The target was a CdiI immunity protein domain-containing protein from Pseudomonas.

Target sequence: MKRQPKLSILRGLLFLFDIDNIDDVEREEMIASKNVNDEAELAELFDMLMRPEFTAYSDSDREWYVDTLIYYLGLEESFDSVFDKLTTYFDGEVEDRRKFMQVLLECLLRYQAEMK

Starting minibinder sequence: GVDEEKLEELLARVKKLKQTANAGDQFMNRKGDKVPDELFLEIDEYKAILQDFRTTLSSPEVTEEDLDRIEAELDIVKPLVEDVIEKAKKKAQ

Folding the sequences together gives this model.
Amino acid sequence: MKRQPKLSILRGLLFLFDIDNIDDVEREEMIASKNVNDEAELAELFDMLMRPEFTAYSDSDREWYVDTLIYYLGLEESFDSVFDKLTTYFDGEVEDRRKFMQVLLECLLRYQAEMK
Amino acid sequence: GVDEEKLEELLARVKKLKQTANAGDQFMNRKGDKVPDELFLEIDEYKAILQDFRTTLSSPEVTEEDLDRIEAELDIVKPLVEDVIEKAKKKAQ
């Protein structure tokens, strides 16, 4: 049975940017150094921090995250319930939360394609 | 103001428990189909509750009543996080 899309798992996926994740000044500075509102810089940040973690997940869980993103981006979902439950090291606020998630989806699809 | 030592202690407890919950989440992600979806959803909900604690504790309007309430709620949430992780480990065997 195909897993049901769940908005809450995206909160878990983005926890790697959370201020309470892990104490690593170099990592914190790297996150803060990127303009998350610039698509190219955001993708670089995902490549550096998300790609290693995501590729270590099971095939089933990777598919679940991707399917969840596709499902909610296909709706009028704001993703506020995800972002409002994180405190991140980002230097500024994410100005367009849907665009952020679209870039994330594009990156995750690329990582999956690279694994084949 | 509030008891600053207690405030810092509670913030540290929230951070540590968020880290524990995330470690459980990462463990489950690596085990895939062996772990029921419900455990993923539970741990993500506990992380949201813990974030709400952090938000309250970080507010300039935090009160002594907030500190007492969050302390009691942490005592409840901690074993719930630990139970989810233990269940996940048993399912992954």
């Amino acid at each position: 049975m195909k897993r049901q899309p769940k908005l809450s798992i995206l909160r878990g996926l983005l926890f790697l940017f959370d201020i309470d994740n892990i104490d690593d000044v170099e990592r914190e500075e790297m996150i803060a150094s990127k303009n998350v509102n610039d698509e190219a810089e955001l993708a670089e940040l995902f490549d550096m921090l998300m790609r290693p973690e995501f590729t270590a997940y099971s095939d089933s869980d990777r598919e679940w995250y991707v399917d969840t993103l596709i499902y909610y981006l296909g709706l009028e979902e704001s993703f506020d319930s995800v972002f409002d439950k994180l405190t991140t090291y980002f230097d500024g606020e994410v100005e367009d939360r849907r665009k952020f998630m679209q870039v994330l989806l594009e990156c995750l699809l690329r990582y999956q394609a690279e694994m084949k | 103001g509030v008891d600053e030592e207690k405030l810092e202690e509670l913030l540290a407890r929230v951070k540590k428990l968020k880290q524990t919950a995330n470690a459980g989440d990462q463990f489950m992600n690596r085990k895939g189909d062996k772990v029921p979806d419900e455990l993923f959803l539970e741990i993500d909900e506990y992380k949201a509750i813990l974030q709400d604690f952090r938000t309250t504790l970080s507010s300039p309007e935090v009160t002594e009543e907030d500190l007492d309430r969050i302390e009691a709620e942490l005592d409840i949430v901690k074993p719930l996080v630990e139970d989810v992780i233990e269940k996940a480990k048993k399912k992954a065997q």

All structures and binding outcomes below were computed predictions, not measurements.

## Mutant 1: Phe40Lys, Val84Leu

Binder Phe40, in helix 2, lay against target Asp61 and Trp64; Val84, in helix 3, had no lasting target contact. The mutant was predicted to bind far more weakly than the parent, the starting design. No reliable complex emerged, so neither edit could be singled out.

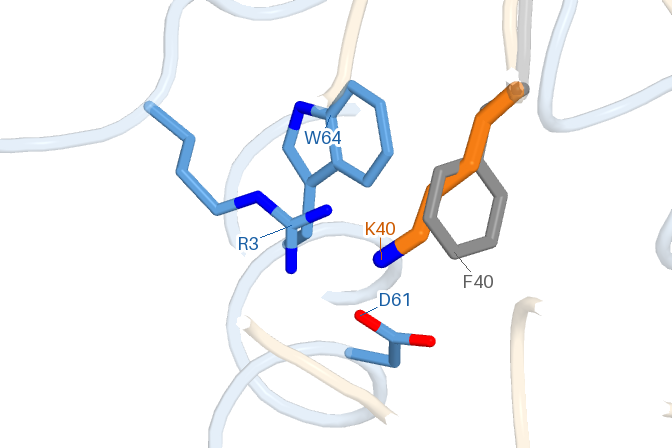
Phe40Lys (old side chain gray, new orange) overlaid on the parent's pose, with target Arg3, Asp61 and Trp64 (blue). Each close-up shows one of several predicted models, with close polar atoms joined by dashes; a bond that most other predictions lack is treated as absent in the text.

## Mutant 2: Lys18Phe, Asn29Leu

In binder helix 1, Lys18 touched target Phe15 and formed salt bridges with Asp18 and Asp20. Binder Asn29 contacted target Tyr57 and hydrogen-bonded to Ser58 and Tyr65. Predicted binding was severely impaired, and the placement was uncertain. Losing charge pairing and side-chain hydrogen bonding together was a plausible cause.

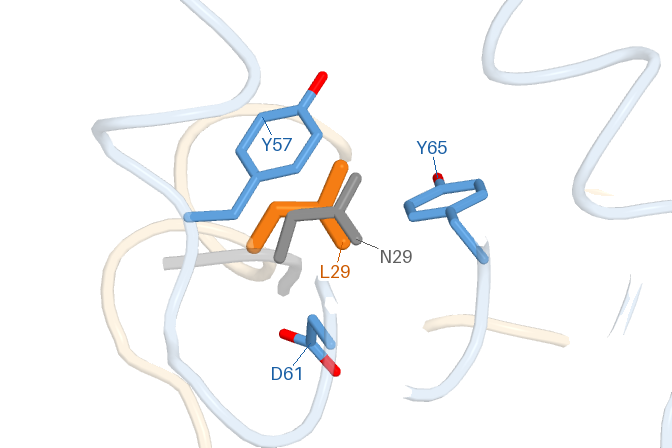
Asn29Leu with target Tyr57, Asp61 and Tyr65.

## Mutant 3: Lys15Asn, Gln51Arg

Binder Lys15 (helix 1) touched target Asp20 and paired with Asp23; Gln51 (helix 2) met target Lys85 and Leu86 and hydrogen-bonded to Thr87. The computed consequence was a large loss, with no dependable pose. Asparagine cannot form a salt bridge, and arginine may have been repelled by target Lys85.

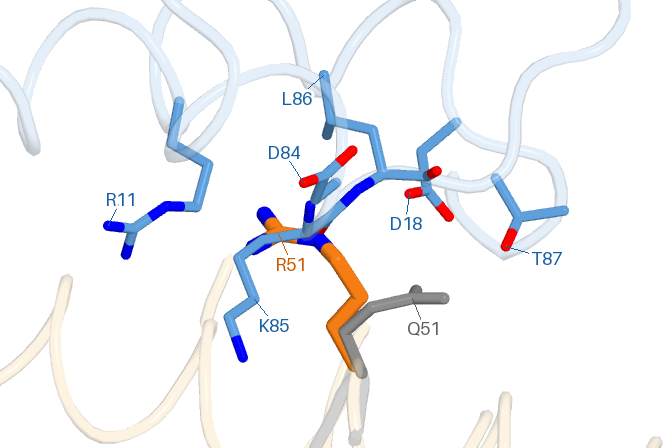
Gln51Arg overlaid on the parent's pose, near target Lys85, Leu86 and Thr87.

## Mutant 4: Asn29Val, Gln51Asn

These edits replaced the binder amides that hydrogen-bonded to target Tyr65 and Thr87, respectively. Predicted affinity fell sharply, and the model found no convincing arrangement. Valine lacks a polar group, and the shorter asparagine may not have reached Thr87.

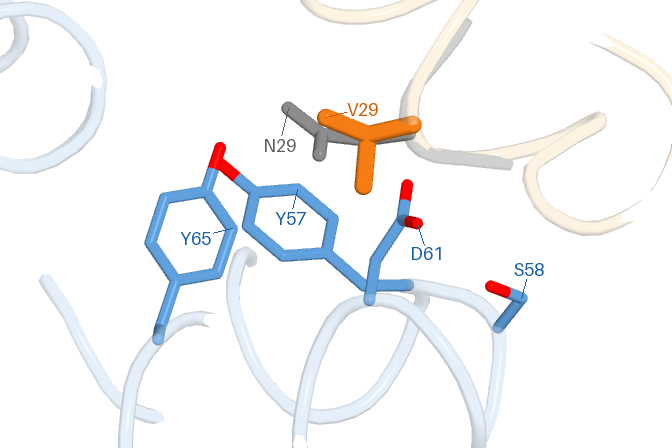
Asn29Val overlaid on the parent's pose, with target Tyr57, Ser58, Asp61 and Tyr65.

## Mutant 5: Asp33Met, Asp37Pro

Binder loop residue Asp33 hydrogen-bonded to target Ser60, while Asp37, early in helix 2, paired with target Arg3 and touched Trp64. The target was engaged far worse in the prediction, without a settled pose. Both carboxylates were gone, and proline may have distorted the helix.

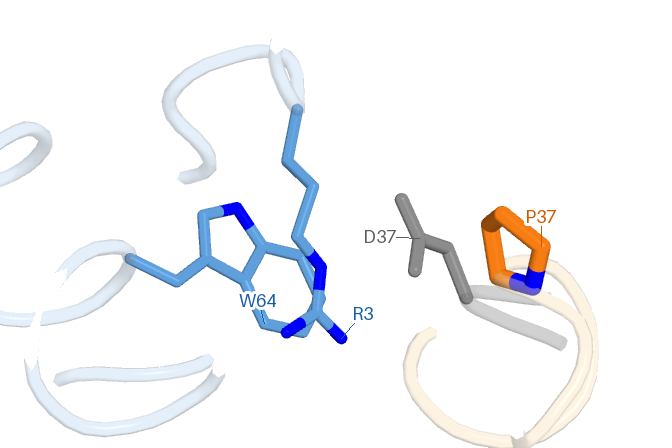
Asp37Pro overlaid on the parent's pose, with target Arg3 and Trp64.

## Mutant 6: Asp25Asn, Phe40Lys

Binder Asp25 (helix 1) only grazed target Gly12 and Tyr65; Phe40 rested on Asp61 and Trp64. The edits greatly reduced predicted affinity and left the pose unresolved. The shared edit with mutant 1 suggested that Lys40 suited this parent poorly, although it was not tested alone.

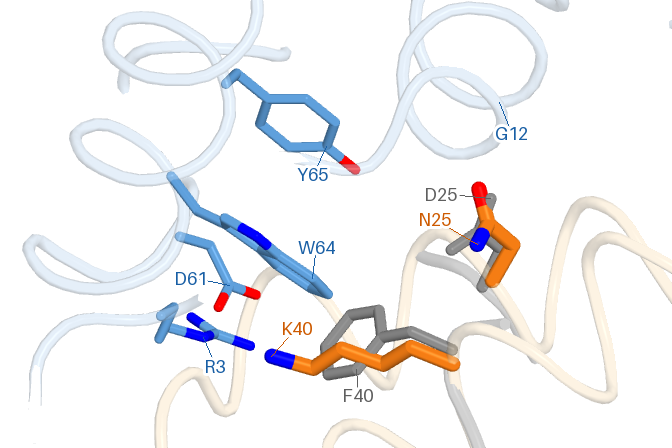
Phe40Lys and Asp25Asn overlaid on the parent's pose, with target Arg3, Gly12, Asp61, Trp64 and Tyr65.

## Mutant 7: Asp37Phe, Arg54Lys

Binder Asp37 paired with target Arg3, and Arg54 (helix 2) lay against target Ile19 and paired with Asp20. The modelled interaction was far weaker than the parent's, with no trustworthy complex. Phenylalanine may have crowded target Trp64, or lysine may have mimicked arginine's broad guanidinium group poorly.

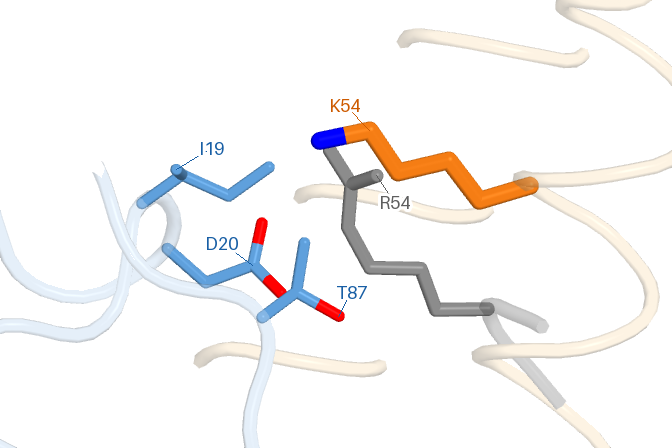
Arg54Lys with target Ile19, Asp20 and Thr87.

## Mutant 8: Met28Leu, Asp37Gln

Binder Met28 (helix 1) brushed target Asp61, and Asp37 contacted Arg3 and Trp64. Predicted binding was essentially unchanged, and the parent was retained. Leu28 remained peripheral, while Gln37 kept the Trp64 contact without the salt bridge. New hydrogen bonds from the binder's Gly32 backbone to target Arg3, Ser58 and Asp61 may have compensated.

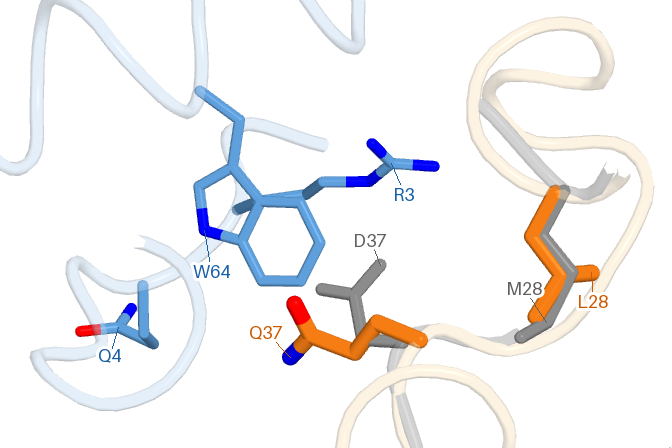
Asp37Gln and Met28Leu with target Arg3, Gln4 and Trp64.

## Mutant 9: Ala48Ser, Asp52Glu

Both helix 2 residues faced target Lys85, Ala48 through packing and Asp52 through a salt bridge. The predicted result was a loss of affinity. Glu52 preserved the bridge, but Ser48 only skimmed Lys85, and binder Phe40 left target Asp61. Looser packing may have contributed, though polar contacts gained elsewhere left the explanation incomplete.

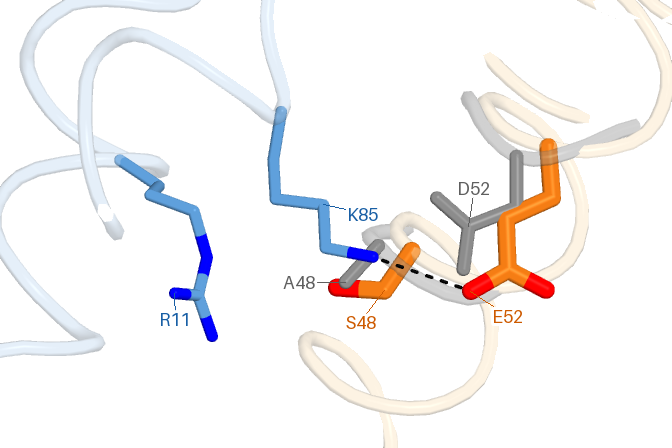
Ala48Ser and Asp52Glu with target Arg11 and Lys85.

## Mutant 10: Lys18Phe, Asn22Met

Binder Lys18 and Asn22, a turn apart in helix 1, both touched target Phe15, and Lys18 also paired with target Asp18 and Asp20. Computed affinity dropped steeply, and no pose was well supported. As in mutant 2, an uncharged ring facing these carboxylates was a likely liability.

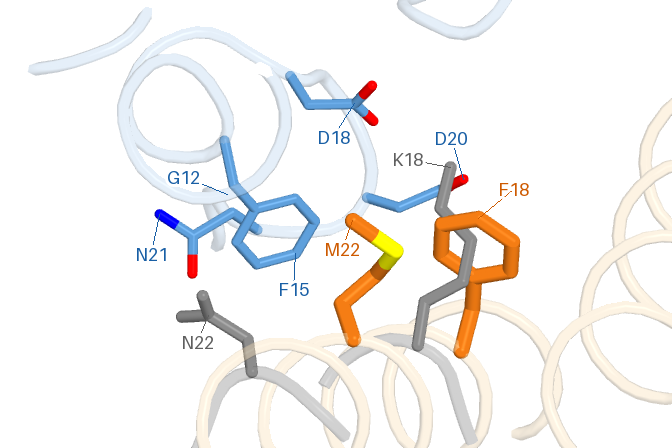
Lys18Phe and Asn22Met with target Phe15, Asp18, Asp20 and Asn21.

## Mutant 11: Leu41His, Arg54Lys

Binder Leu41 (helix 2) rested against target Lys6, and Arg54 against Ile19 and Asp20. The mutant was expected to engage the target far worse, and its position was ill-defined. The recurrence of Arg54Lys cast suspicion on it, but polar histidine may also have suited the Lys6 contact less than leucine.

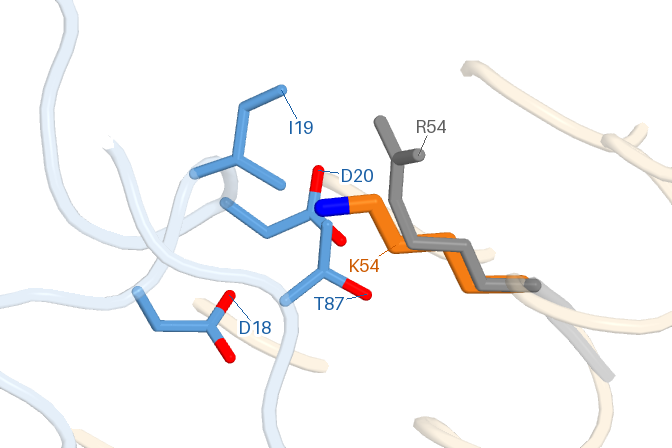
Arg54Lys overlaid on the parent's pose, with target Asp18, Ile19, Asp20 and Thr87.

## Mutant 12: Gly32Arg, Asp37Ile

Binder loop residue Gly32 sat just within reach of target Ser58 and Asp61; Asp37 lay by Arg3 and Trp64. The edits strongly reduced modelled affinity, yielding no credible complex. Arginine may not have fitted the glycine's space, and branched isoleucine may have suited position 37 less than a polar residue.

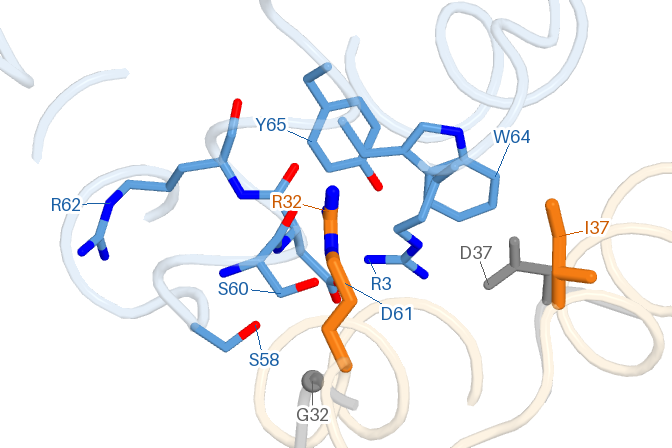
Asp37Ile and Gly32Arg overlaid on the parent's pose, near target Arg3, Ser58, Asp61 and Trp64.

## Mutant 13: Lys18Arg, Asp37Arg

Binder Lys18 paired with target Asp18 and Asp20, and Asp37 with target Arg3. The predicted interaction was much weaker than the parent's, with an uncertain pose. The first edit conserved charge, whereas the second reversed it, making repulsion from Arg3 the likelier cause.

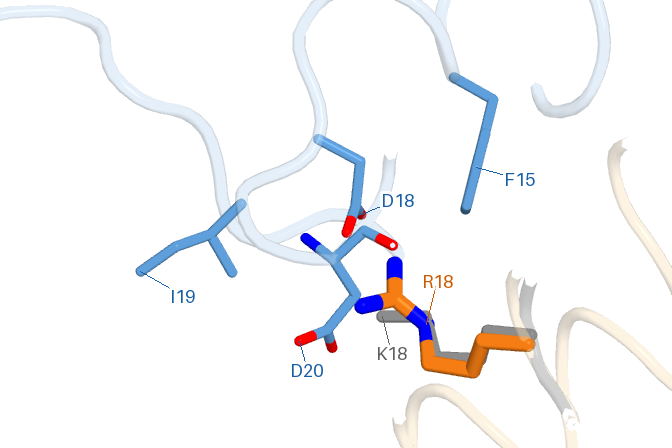
Lys18Arg overlaid on the parent's pose, with target Phe15, Asp18, Ile19 and Asp20.

## Mutant 14: Lys18Ile, Leu41Ile

Binder Lys18 spanned target Phe15, Asp18 and Asp20, while Leu41 touched Lys6. Computed binding was heavily impaired, and no reliable placement was found. Position 18 again lost its charge, although the changed branching at position 41 could also have mattered.

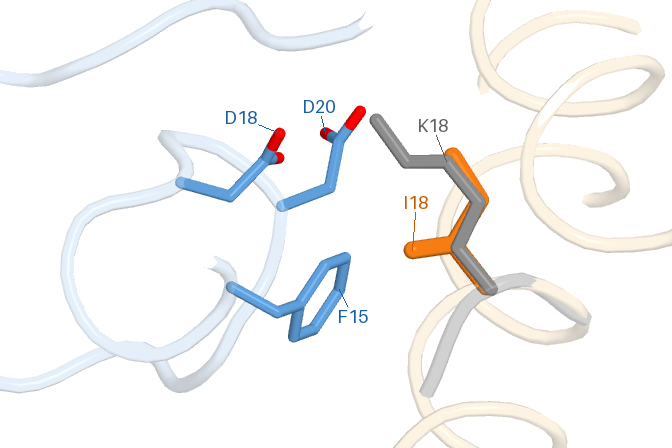
Lys18Ile overlaid on the parent's pose, with target Phe15, Asp18 and Asp20.

## Mutant 15: Asn22Phe, Asp44Leu

Binder Asn22 touched target Phe15, and Asp44 (helix 2) touched Ser8. The predicted consequence was a large gain, and this mutant became the parent. Phe22 lay against target Phe15, Leu16 and Asn21. Leu44 contacted target Ile9 and hydrogen-bonded through its backbone to Arg11, and binder Phe40 shifted from Asp61 toward Ile9. Covering this hydrophobic surface with nonpolar side chains probably drove the gain, though neither edit was isolated.

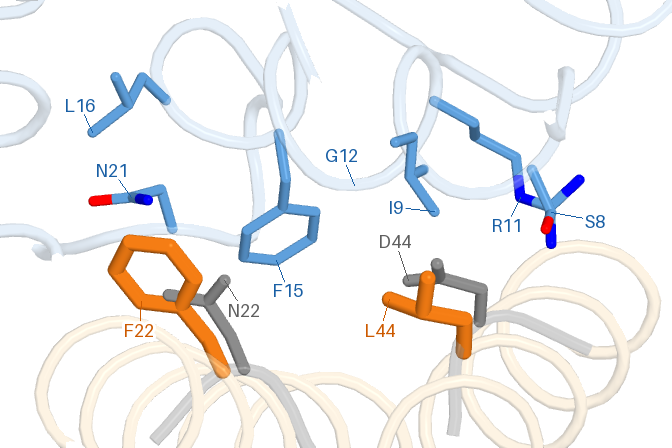
Asp44Leu and Asn22Phe with target Ser8, Ile9, Arg11, Phe15, Leu16 and Asn21.

## Mutant 16: Asp52Asn, Arg54Pro

Binder Asp52 and Arg54 formed salt bridges with target Lys85 and Asp20, respectively. Predicted affinity roughly held, and the parent was kept. Both bridges disappeared, leaving glancing contacts, but binder Gln19 gained hydrogen bonds to target Asp20 and Asp23. The bridges thus appeared dispensable in this parent, perhaps because the hydrophobic contacts now anchored the complex.

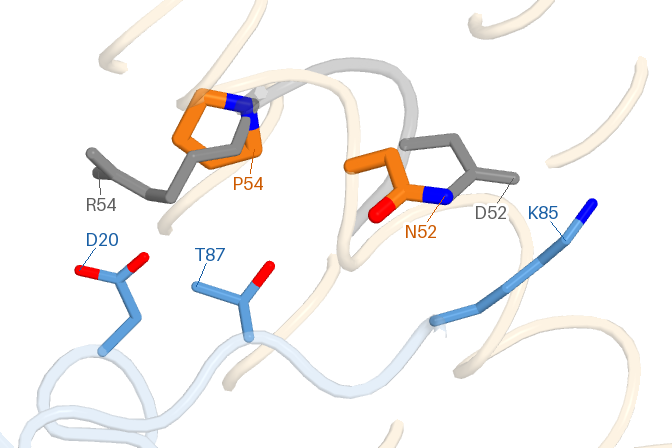
Arg54Pro and Asp52Asn, with the parent overlaid on the new pose, near target Asp20, Lys85 and Thr87.

## Mutant 17: Phe40Lys, Lys47Met

In helix 2, binder Phe40 now lay against target Ile9 and Trp64, and Lys47 against Phe15. The target was engaged better in the model, and both edits were carried forward. Lys40 kept those contacts and added a hydrogen bond to target Tyr65; Met47 offered Phe15 an uncharged partner. Either could have helped. The contrast with mutants 1 and 6 suggested that Lys40 depended on its neighbours, possibly Leu44 or Met47.

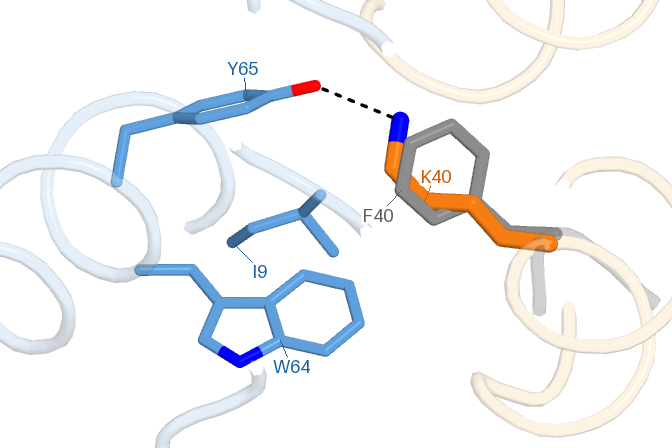
Phe40Lys with target Ile9, Trp64 and Tyr65.

## Mutant 18: Leu44Tyr, Ala48Val

Binder Leu44 contacted target Ser8, Ile9 and Arg11, while Ala48 only grazed Arg11 and Lys85. The edits sharply reduced predicted affinity. Tyr44 reached target Ile9, Gly12 and Phe15 and hydrogen-bonded to Tyr65, and Val48 pressed against Arg11 and Lys85. However, binder Lys18 left target Phe15, and Asn29 lost its hydrogen bond to Tyr57. The added bulk may have displaced helix 1.

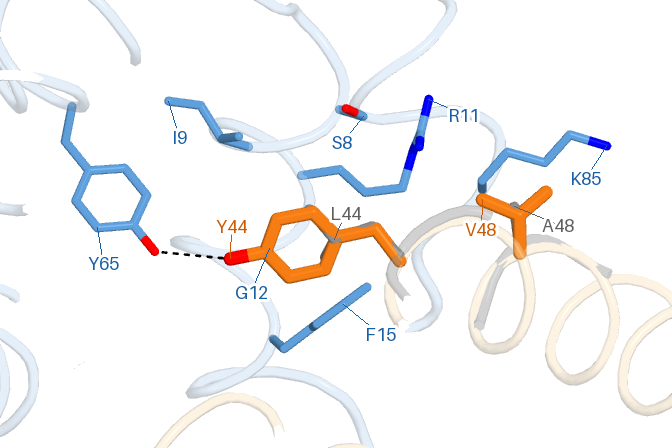
Leu44Tyr and Ala48Val with target Ile9, Arg11, Gly12, Phe15, Tyr65 and Lys85.

## Final design and target preferences

The best design was mutant 17, carrying Asn22Phe, Phe40Lys, Asp44Leu and Lys47Met. It had a confidently modelled interface and was predicted to bind far better than the starting design.

Final sequence: GVDEEKLEELLARVKKLKQTAFAGDQFMNRKGDKVPDELKLEILEYMAILQDFRTTLSSPEVTEEDLDRIEAELDIVKPLVEDVIEKAKKKAQ

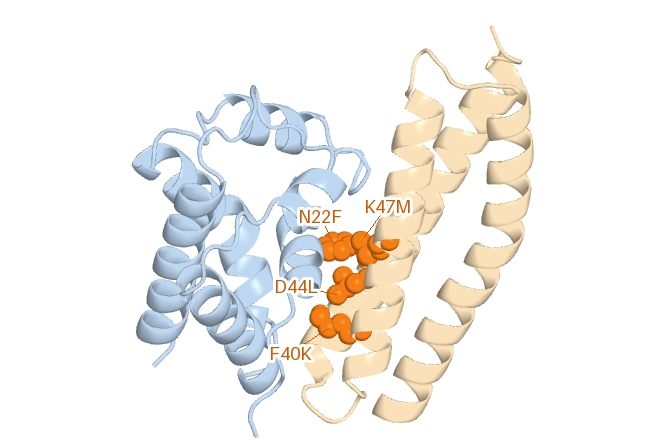
The final complex, target pale blue and binder pale orange, with side chains that differ from the start as orange spheres.

Because all edits were paired, preferences at individual positions remained inferences. The predictions favored nonpolar cover for target Ile9, Phe15 and Leu16, supplied by binder Phe22, Leu44 and Met47. In that setting, binder Lys40 could lie along target Trp64 and hydrogen-bond to Tyr65.

Around this core, they favored retaining binder Lys18 opposite target Asp18 and Asp20, Asn29 at Tyr57, Ser58 and Tyr65, Gln51 at Thr87, and Leu41 at Lys6. Binder position 37 accepted aspartate or glutamine, and the salt bridges from positions 52 and 54 appeared optional once Phe22 and Leu44 were present.

The predictions argued against hydrophobic replacements at binder positions 18, 29 and 37, positive charge facing target Arg3 or Lys85, a large residue in place of binder Gly32, and enlarging positions 44 and 48 together.